Client: What is the target, and where does the binder sit?

Consultant: It is a 2'-5' RNA ligase superfamily protein from Bacillota, possibly a single domain. The site combines strands and loops with a little helix. All structures and effects on binding here come from calculation rather than experiment.

Client: The target sequence is: MRKDICAIWILDESTNQKLNEVRGALDVFGIEHGPIYGHITFANLIDIDVDEVLPYTRKFAQGKKSFDINCSALSLLSANCIACIPSVSRKLLRYYEEYHKEFDSYCNMWTRADLELWLPHISLYGSETEDMGAIIREMTDRFHQFKGKVVRLELSIVNENDFEIIYSYDLE

My starting nanobody is: QLQLVESGGGLVQAGGSLRLSCTASGSFYNAGWFRQGPGKEREFVAVITDDGGSKYYVDSVKGRFTISRDNAKNTLYLQMNSLKSEDTAVYYCAANKMYDWIRQYWGKGTRVTVSS

Backbone model:
């Protein structure tokens, strides 16, 4: 079965709590929001065979340990997404490069390694209609850099309106 | 659904030039040209941002190829100068929509053959 698939690092509860405090800025604008699904995408694979990607991802994940990240900045991405930008640690970069040894030709232009355009980020809020400049200004009043932690890997099928988790691995 | 149609491919002598076009069925965000040579995986050639302010090229085409876009016509271009036999490939247009950061849409490709 051929699908669009994303591979993501999942953040721990403590990290999500700190990010949710920053997202509290949305209350100033009357924007309803739930708790963050804190994650960093490291591959978006387009029209690929699930039966090949899934065992590859299992092998990639085997034995990997949870690891720290530095949540270092906020940024507007493409004028419609506010994201927290982690510093690119050696481990974050090494795991990204390791995963992309296979199937890189299926990756979208944001995540494929041969383009060197991958910007790891944790999406905080997205909108096509809100004043994102005003929102990010309010978020920066609440943001100070902090240490977070990656604790899980997930692989999900991308459907038109939702994501379906097909593999989850708790990092050791 | 975004439909992309490439044109402008053909046979050209080494050292020659070609201009590829890609017309989209609607507006698009970032876009690029990719190519697949015989027996090779698809590789990126050039990518351009939605405002046209940033352009990225694979090292092998820097200085020879120029990517550009005309957003009023929903059209992406690739000017290929100083062509080499190594540039022989099927060239694909790719783009995403602003709100869909995961999905990438592809054309069916246009063949470029560079003869020595």
């Amino acid at each position: 079965m051929r699908k669009d698939i994303c591979a993501i690092w999942i953040l721990d509860e403590s990290t999500n709590q700190k990010l949710n405090e920053v997202r509290g800025a949305l209350d100033v604008f009357g924007i309803e929001h739930g708790p963050i699904y804190g994650h960093i995408t490291f591959a978006n694979l387009i029209d690929i065979d699930v039966d090949e990607v899934l065992p590859y991802t299992r092998k990639f994940a085997q034995g990997k340990k949870s690891f720290d990240i530095n949540c270092s900045a906020l940024s507007l991405l493409s004028a419609n997404c506010i994201a927290c930008i982690p510093s690119v640690s050696r481990k974050l970069l090494r795991y990204y490069e390791e995963y992309h040894k296979e199937f890189d030709s299926y990756c979208n232009m944001w995540t494929r390694a041969d383009l060197e355009l991958w910007l790891p980020h944790i999406s905080l809020y997205g909108s096509e209609t809100e004043d994102m400049g005003a929102i990010i200004r309010e978020m920066t009043d609440r943001f100070h850099q902090f240490k977070g932690k990656v604790v899980r890997l997930e692989l999900s099928i991308v459907n038109e309106n939702d994501f379906e988790i097909i593999y989850s691995y708790d990092l050791e | 659904q975004l439909q992309l149609v490439e044109s402008g491919g053909g046979l050209v002598q080494a050292g020659g030039s070609l201009r590829l076009s890609c017309t989209a069925s609607g507006s698009f965000y970032n876009a690029g040209w990719f190519r697949q040579g015989p027996g090779k995986e698809r590789e990126f050639v050039a990518v351009i941002t939605d405002d046209g302010g940033s352009k990225y090229y694979v090292d092998s085409v820097k200085g020879r190829f120029t990517i550009s876009r005309d957003n009023a016509k929903n059209t992406l271009y690739l000017q290929m100068n100083s062509l080499k036999s190594e540039d022989t490939a099927v060239y694909y247009c790719a783009a995403n929509k602003m709100y869909d950061w995961i999905r990438q849409y592809w054309g069916k490709g246009t063949r470029v053959t560079v003869s020595s």

How do they meet?

Consultant: Numbering runs sequentially along each chain, not by an antibody scheme. The binder's CDR1 loop lies against target S78 and W110, and its framework covers target M109, L115 and L117. CDR3 reaches target L77, N108, V158 and F163, among others. Each step modifies the parent, the best design so far.

Client: What do N30V, A31D and N96S do?

Consultant: Predicted affinity decreases. Binder N30 in CDR1 rests on target W110, while binder A31 and N96 graze target M109. The variant cannot be placed reliably. Aspartate may be unwelcome beside methionine, but no change is isolated.

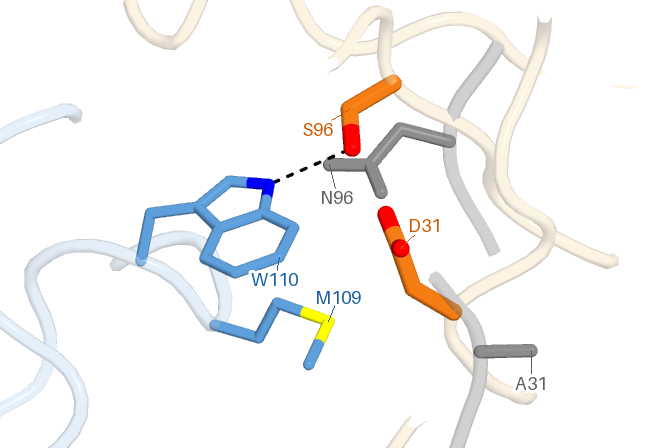
Binder changes N96S and A31D, with old side chains gray, new ones orange, and target M109 and W110 blue. The close-ups each come from a single predicted structure, whose polar contacts are dashed; a bond that most other predictions lack is treated as absent in the text.

Client: What about M98Q and I102R in CDR3?

Consultant: Predicted affinity is about unchanged, so the parent stays. Position 98 still meets target N80. Arginine keeps target F163 but trades N44, V158 and a backbone hydrogen bond to N108 for C6. Binder R42 gains a salt bridge to target D47, so gains and losses may cancel.

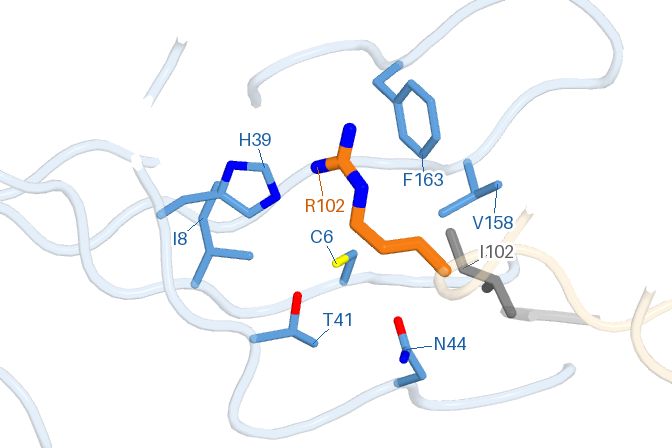
Binder I102R among target C6, N44, V158 and F163.

Client: And N30W, A94M and I102H?

Consultant: That is a poorer predicted binder. With no trustworthy pose, its contacts are unknown. Histidine may suit the hydrophobic target V158 and F163 less than isoleucine does, or the two enlarged residues may crowd target M109 and W110.

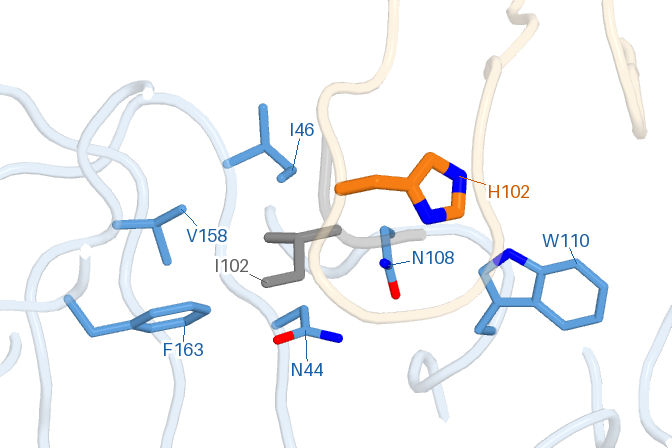
Binder I102H, overlaid on the parent's pose, near target N44, V158 and F163.

Client: How does A95W with W101I fare?

Consultant: It is inferior by the score. In the parent's CDR3, A95 brushes target M109, and W101 leans on target L77 with a backbone hydrogen bond to N108. Relocating the bulky ring may distort the loop, though the variant's placement is too uncertain to tell.

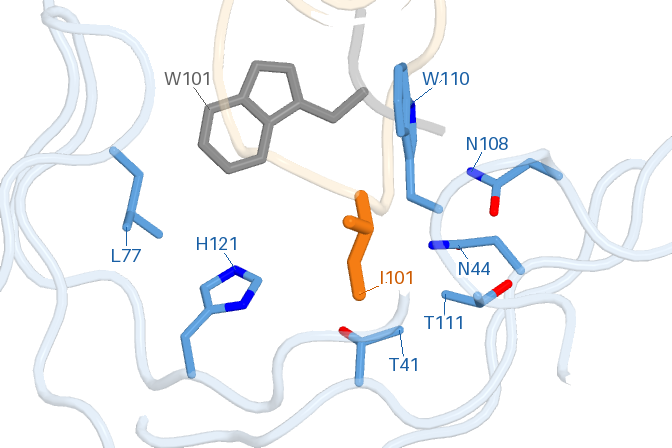
Binder W101I near target L77, N108 and W110.

Client: What happens with A94M and R103V?

Consultant: The pair is expected to reduce affinity. Binder R103 hydrogen-bonds to the backbone of target N159, which valine's side chain cannot do, and A94M adds bulk near target M109. Either could matter, as no dependable pose emerges.

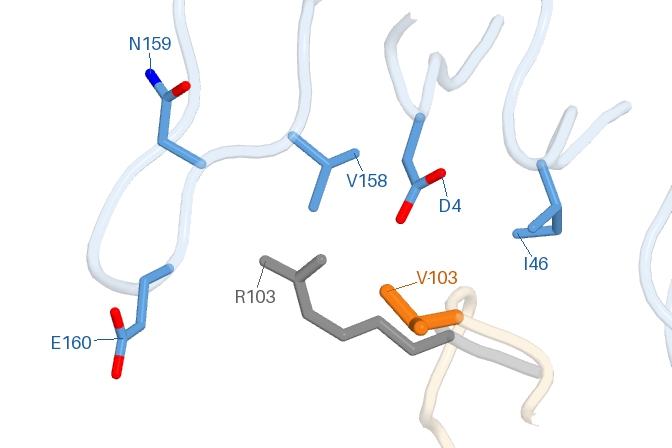
Binder R103V, superimposed on the parent's pose, beside target V158, N159 and E160.

Client: How about Y29F, N30L and K97R?

Consultant: Predicted affinity increases, and this becomes the parent. Where asparagine met only target W110, binder L30 spans target M109, W110 and L117, a hydrophobic patch that plausibly suits leucine. Binder R97 forms a salt bridge with target E128, whereas lysine had no stable partner. Binder F29 stays against target S78 but loses the hydrogen bond there and the W110 contact. The three changes share the credit.

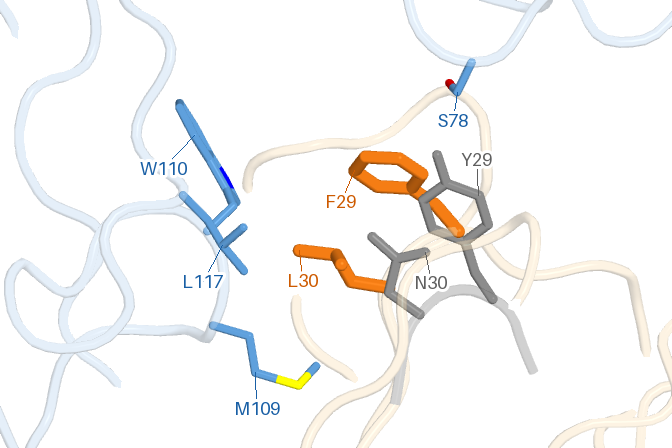
Binder N30L and Y29F with target S78, M109, W110 and L117.

Client: From there, what do G32D, N96W and R97Y give?

Consultant: A far poorer predicted binder, with no reliable placement. Tyrosine cannot keep the salt bridge to target E128. Binder G32 and N96 both skim target M109, so added charge and bulk may also fit badly there.

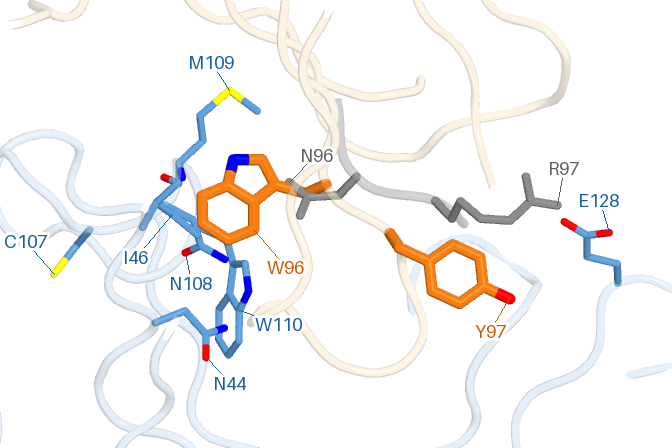
Binder R97Y and N96W, overlaid on the parent's pose, with target N108, M109 and E128.

Client: And M98D, W101D and Q104M?

Consultant: The score is about level, and the parent is retained. Binder D98 loses target S78 and hardly reaches N80. Binder D101 gives up tryptophan's packing against target L77, W110 and H121, but binder Y99 takes over those contacts, perhaps compensating. Binder M104 still rests on target N108 and M109, without glutamine's hydrogen bond.

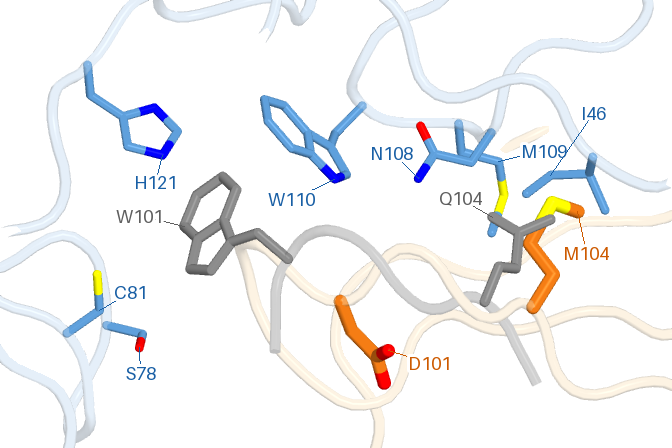
Binder W101D and Q104M near target N108, M109, W110 and H121.

Client: What of Y56W, A94Y and M98N?

Consultant: Predicted affinity decreases sharply. In the parent, Y56 lies on target L117, A94 just reaches target M109, and M98 meets target S78 and N80. The variant has no credible pose. Every step enlarging A94 loses ground, suggesting limited room, though other changes always accompany it.

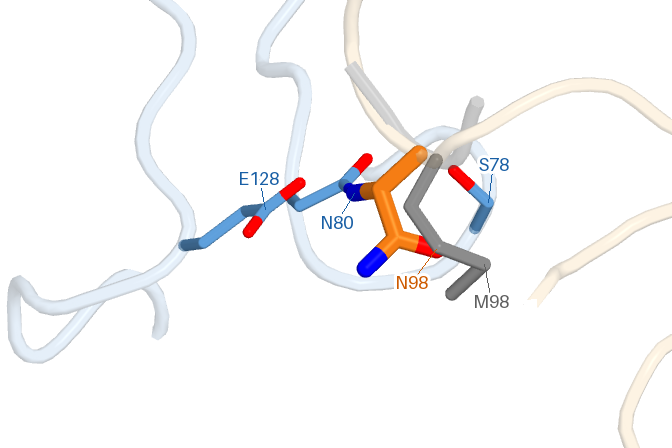
Binder M98N beside target S78, N80 and E128.

Client: What follows from D50A and I102P?

Consultant: They are expected to enhance affinity, and both carry forward. D50A in CDR2 removes a faint contact with target S78. Proline keeps target V158 and F163 and exchanges C6 for N44. The pose shifts: binder N96 hydrogen-bonds to the backbone of target M109 and binder F29 gains target W110, while binder W101 leaves target L77. Proline may stiffen CDR3 helpfully, but its effect is not separated from alanine's.

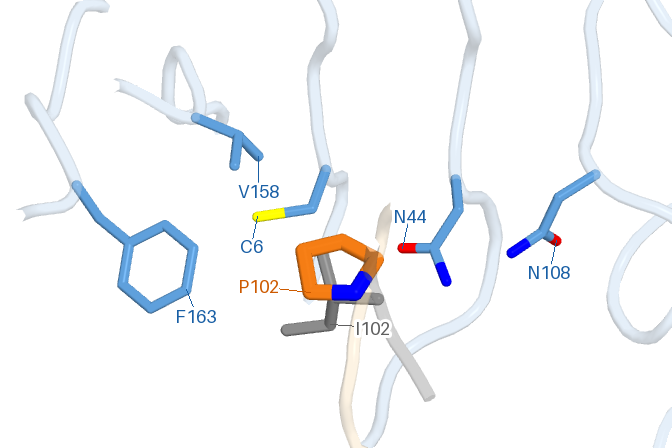
Binder I102P with target C6, N44, V158 and F163.

Client: How do D51S, Y99V and W101D compare?

Consultant: This variant is superior by the score and becomes the parent. Binder V99 keeps target L77 and H121, trading S78 and W110 for C81, so a compact hydrophobic group may fit these strands well. Position 101 only grazes the target before and after, which may make tryptophan dispensable. Position 51 has no lasting contact either way.

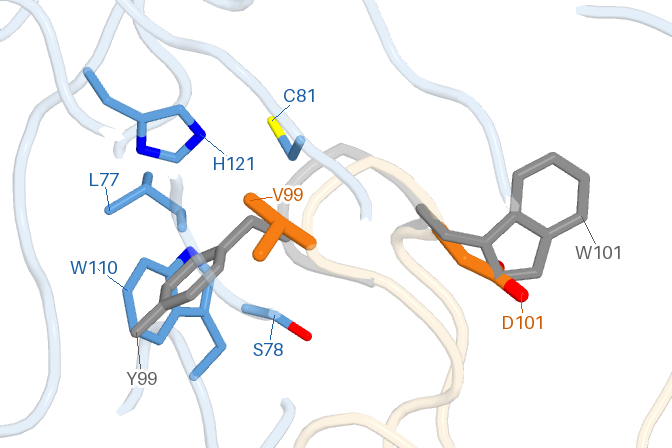
Binder Y99V and W101D near target L77, C81, W110 and H121.

Client: And G52D with Y56R?

Consultant: That is a better predicted binder, so both are kept. Just beyond CDR2, position 56 swaps packing on target L117 for a hydrogen bond to the backbone of target L115. Arginine's long, hydrogen-donating side chain plausibly suits that role. Position 52 makes no steady contact, though an indirect contribution is possible.

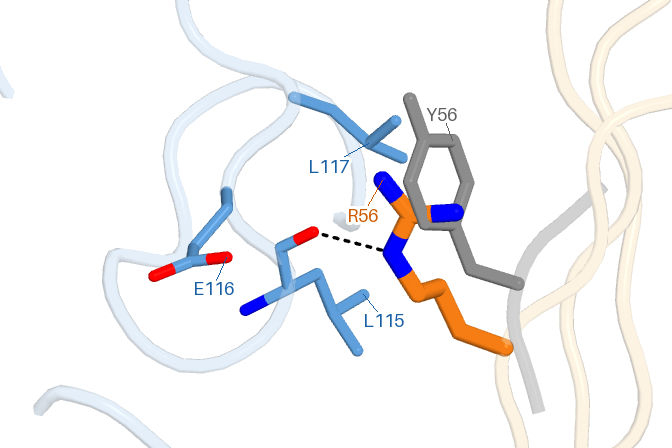
Binder Y56R beside target L115, E116 and L117.

Client: What about G32R, V47N and R97H?

Consultant: They are expected to reduce affinity greatly. No pose is convincing, but each change has a possible cost. Asparagine replaces a framework valine lying on the hydrophobic target M109 and L115, and arginine brings bulk and charge near that methionine. Histidine, short and mostly neutral, is unlikely to sustain the salt bridge with target E128.

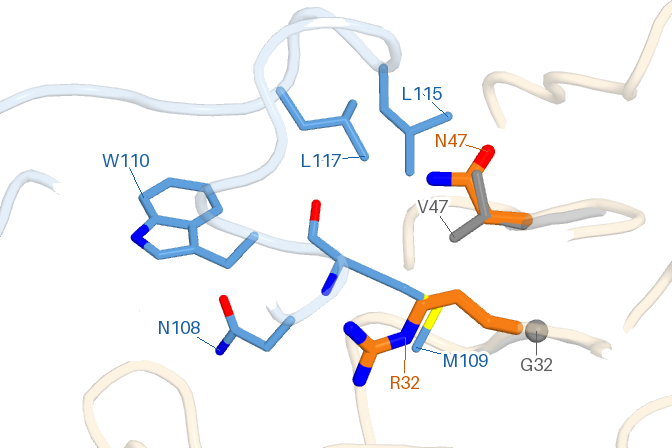
Binder V47N and G32R, placed on the parent's pose, near target M109, L115 and L117.

Client: How do F29T and L30E fare?

Consultant: The result is far inferior by the score. Binder T29 loses target W110 and scarcely meets S78. Binder E30 retains target M109 but loses W110 and L117, and binder N96 loses its hydrogen bond to target M109. Polar side chains in CDR1 appear to cover this hydrophobic patch poorly.

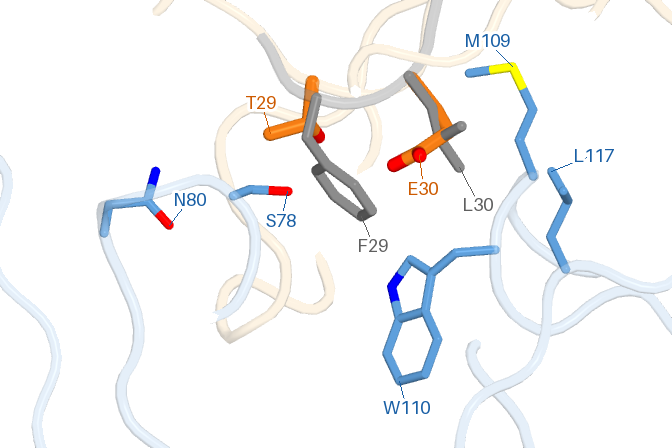
Binder L30E and F29T with target S78, M109, W110 and L117.

Client: And M98S, V99I and Q104E?

Consultant: Predicted affinity decreases, so the parent stands. Binder S98 replaces packing on target N80 and E128 with a hydrogen bond to N80. Binder I99 loses target C81 but gains a backbone hydrogen bond to S78. Binder E104 keeps glutamine's contacts while adding charge, and binder N96 again loses its bond to target M109. The contacts do not single out a cause.

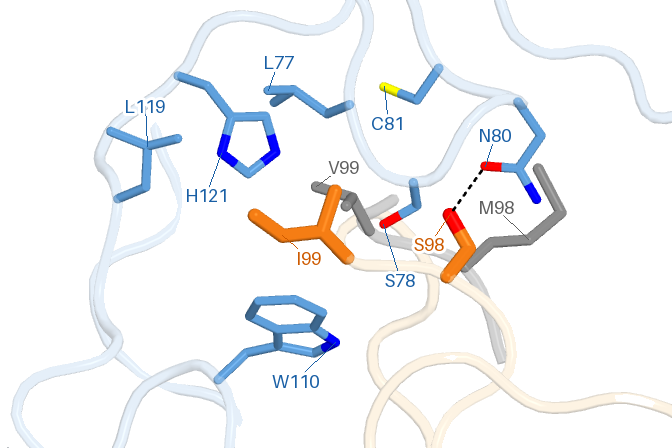
Binder V99I and M98S near target L77, S78, N80 and C81.

Client: Which design is best overall?

Consultant: The one carrying Y29F, N30L, D50A, D51S, G52D, Y56R, K97R, Y99V, W101D and I102P. It is a far better predicted binder than the start, with a confidently modelled interface.

Its sequence is: QLQLVESGGGLVQAGGSLRLSCTASGSFFLAGWFRQGPGKEREFVAVITASDGSKRYVDSVKGRFTISRDNAKNTLYLQMNSLKSEDTAVYYCAANRMVDDPRQYWGKGTRVTVSS

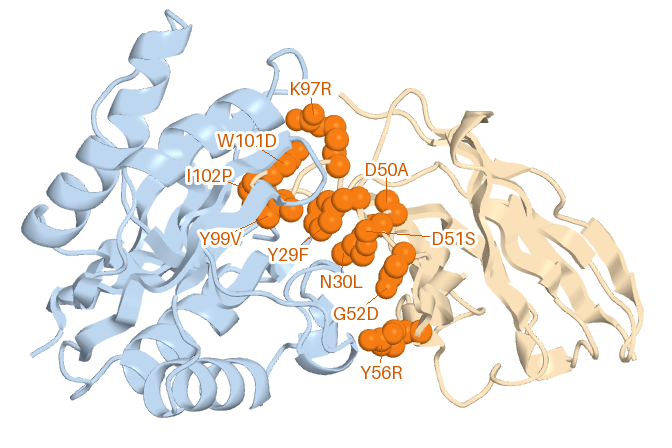
The final complex, with the target pale blue, the binder pale orange and side chains that differ from the start as orange spheres.

Client: So what does this target want from a binder?

Consultant: The predictions favor hydrophobic cover over target M109, W110, L115 and L117, supplied by binder F29, L30, F34, F44 and V47. In CDR3 they favor compact nonpolar residues: V99 against target L77, C81, W110 and H121, and P102 against target V158 and F163.

Polar anchors complete the modelled interface. Binder R97 pairs with target E128, while binder R56, N96, R103 and Q104 hydrogen-bond to the target's backbone.

The predictions disfavor making binder positions 29 and 30 polar, placing a polar residue at 47, adding bulk or charge at 32, enlarging 94, and removing the positive charge at 97. Because the changes come in groups, each of these preferences remains an inference.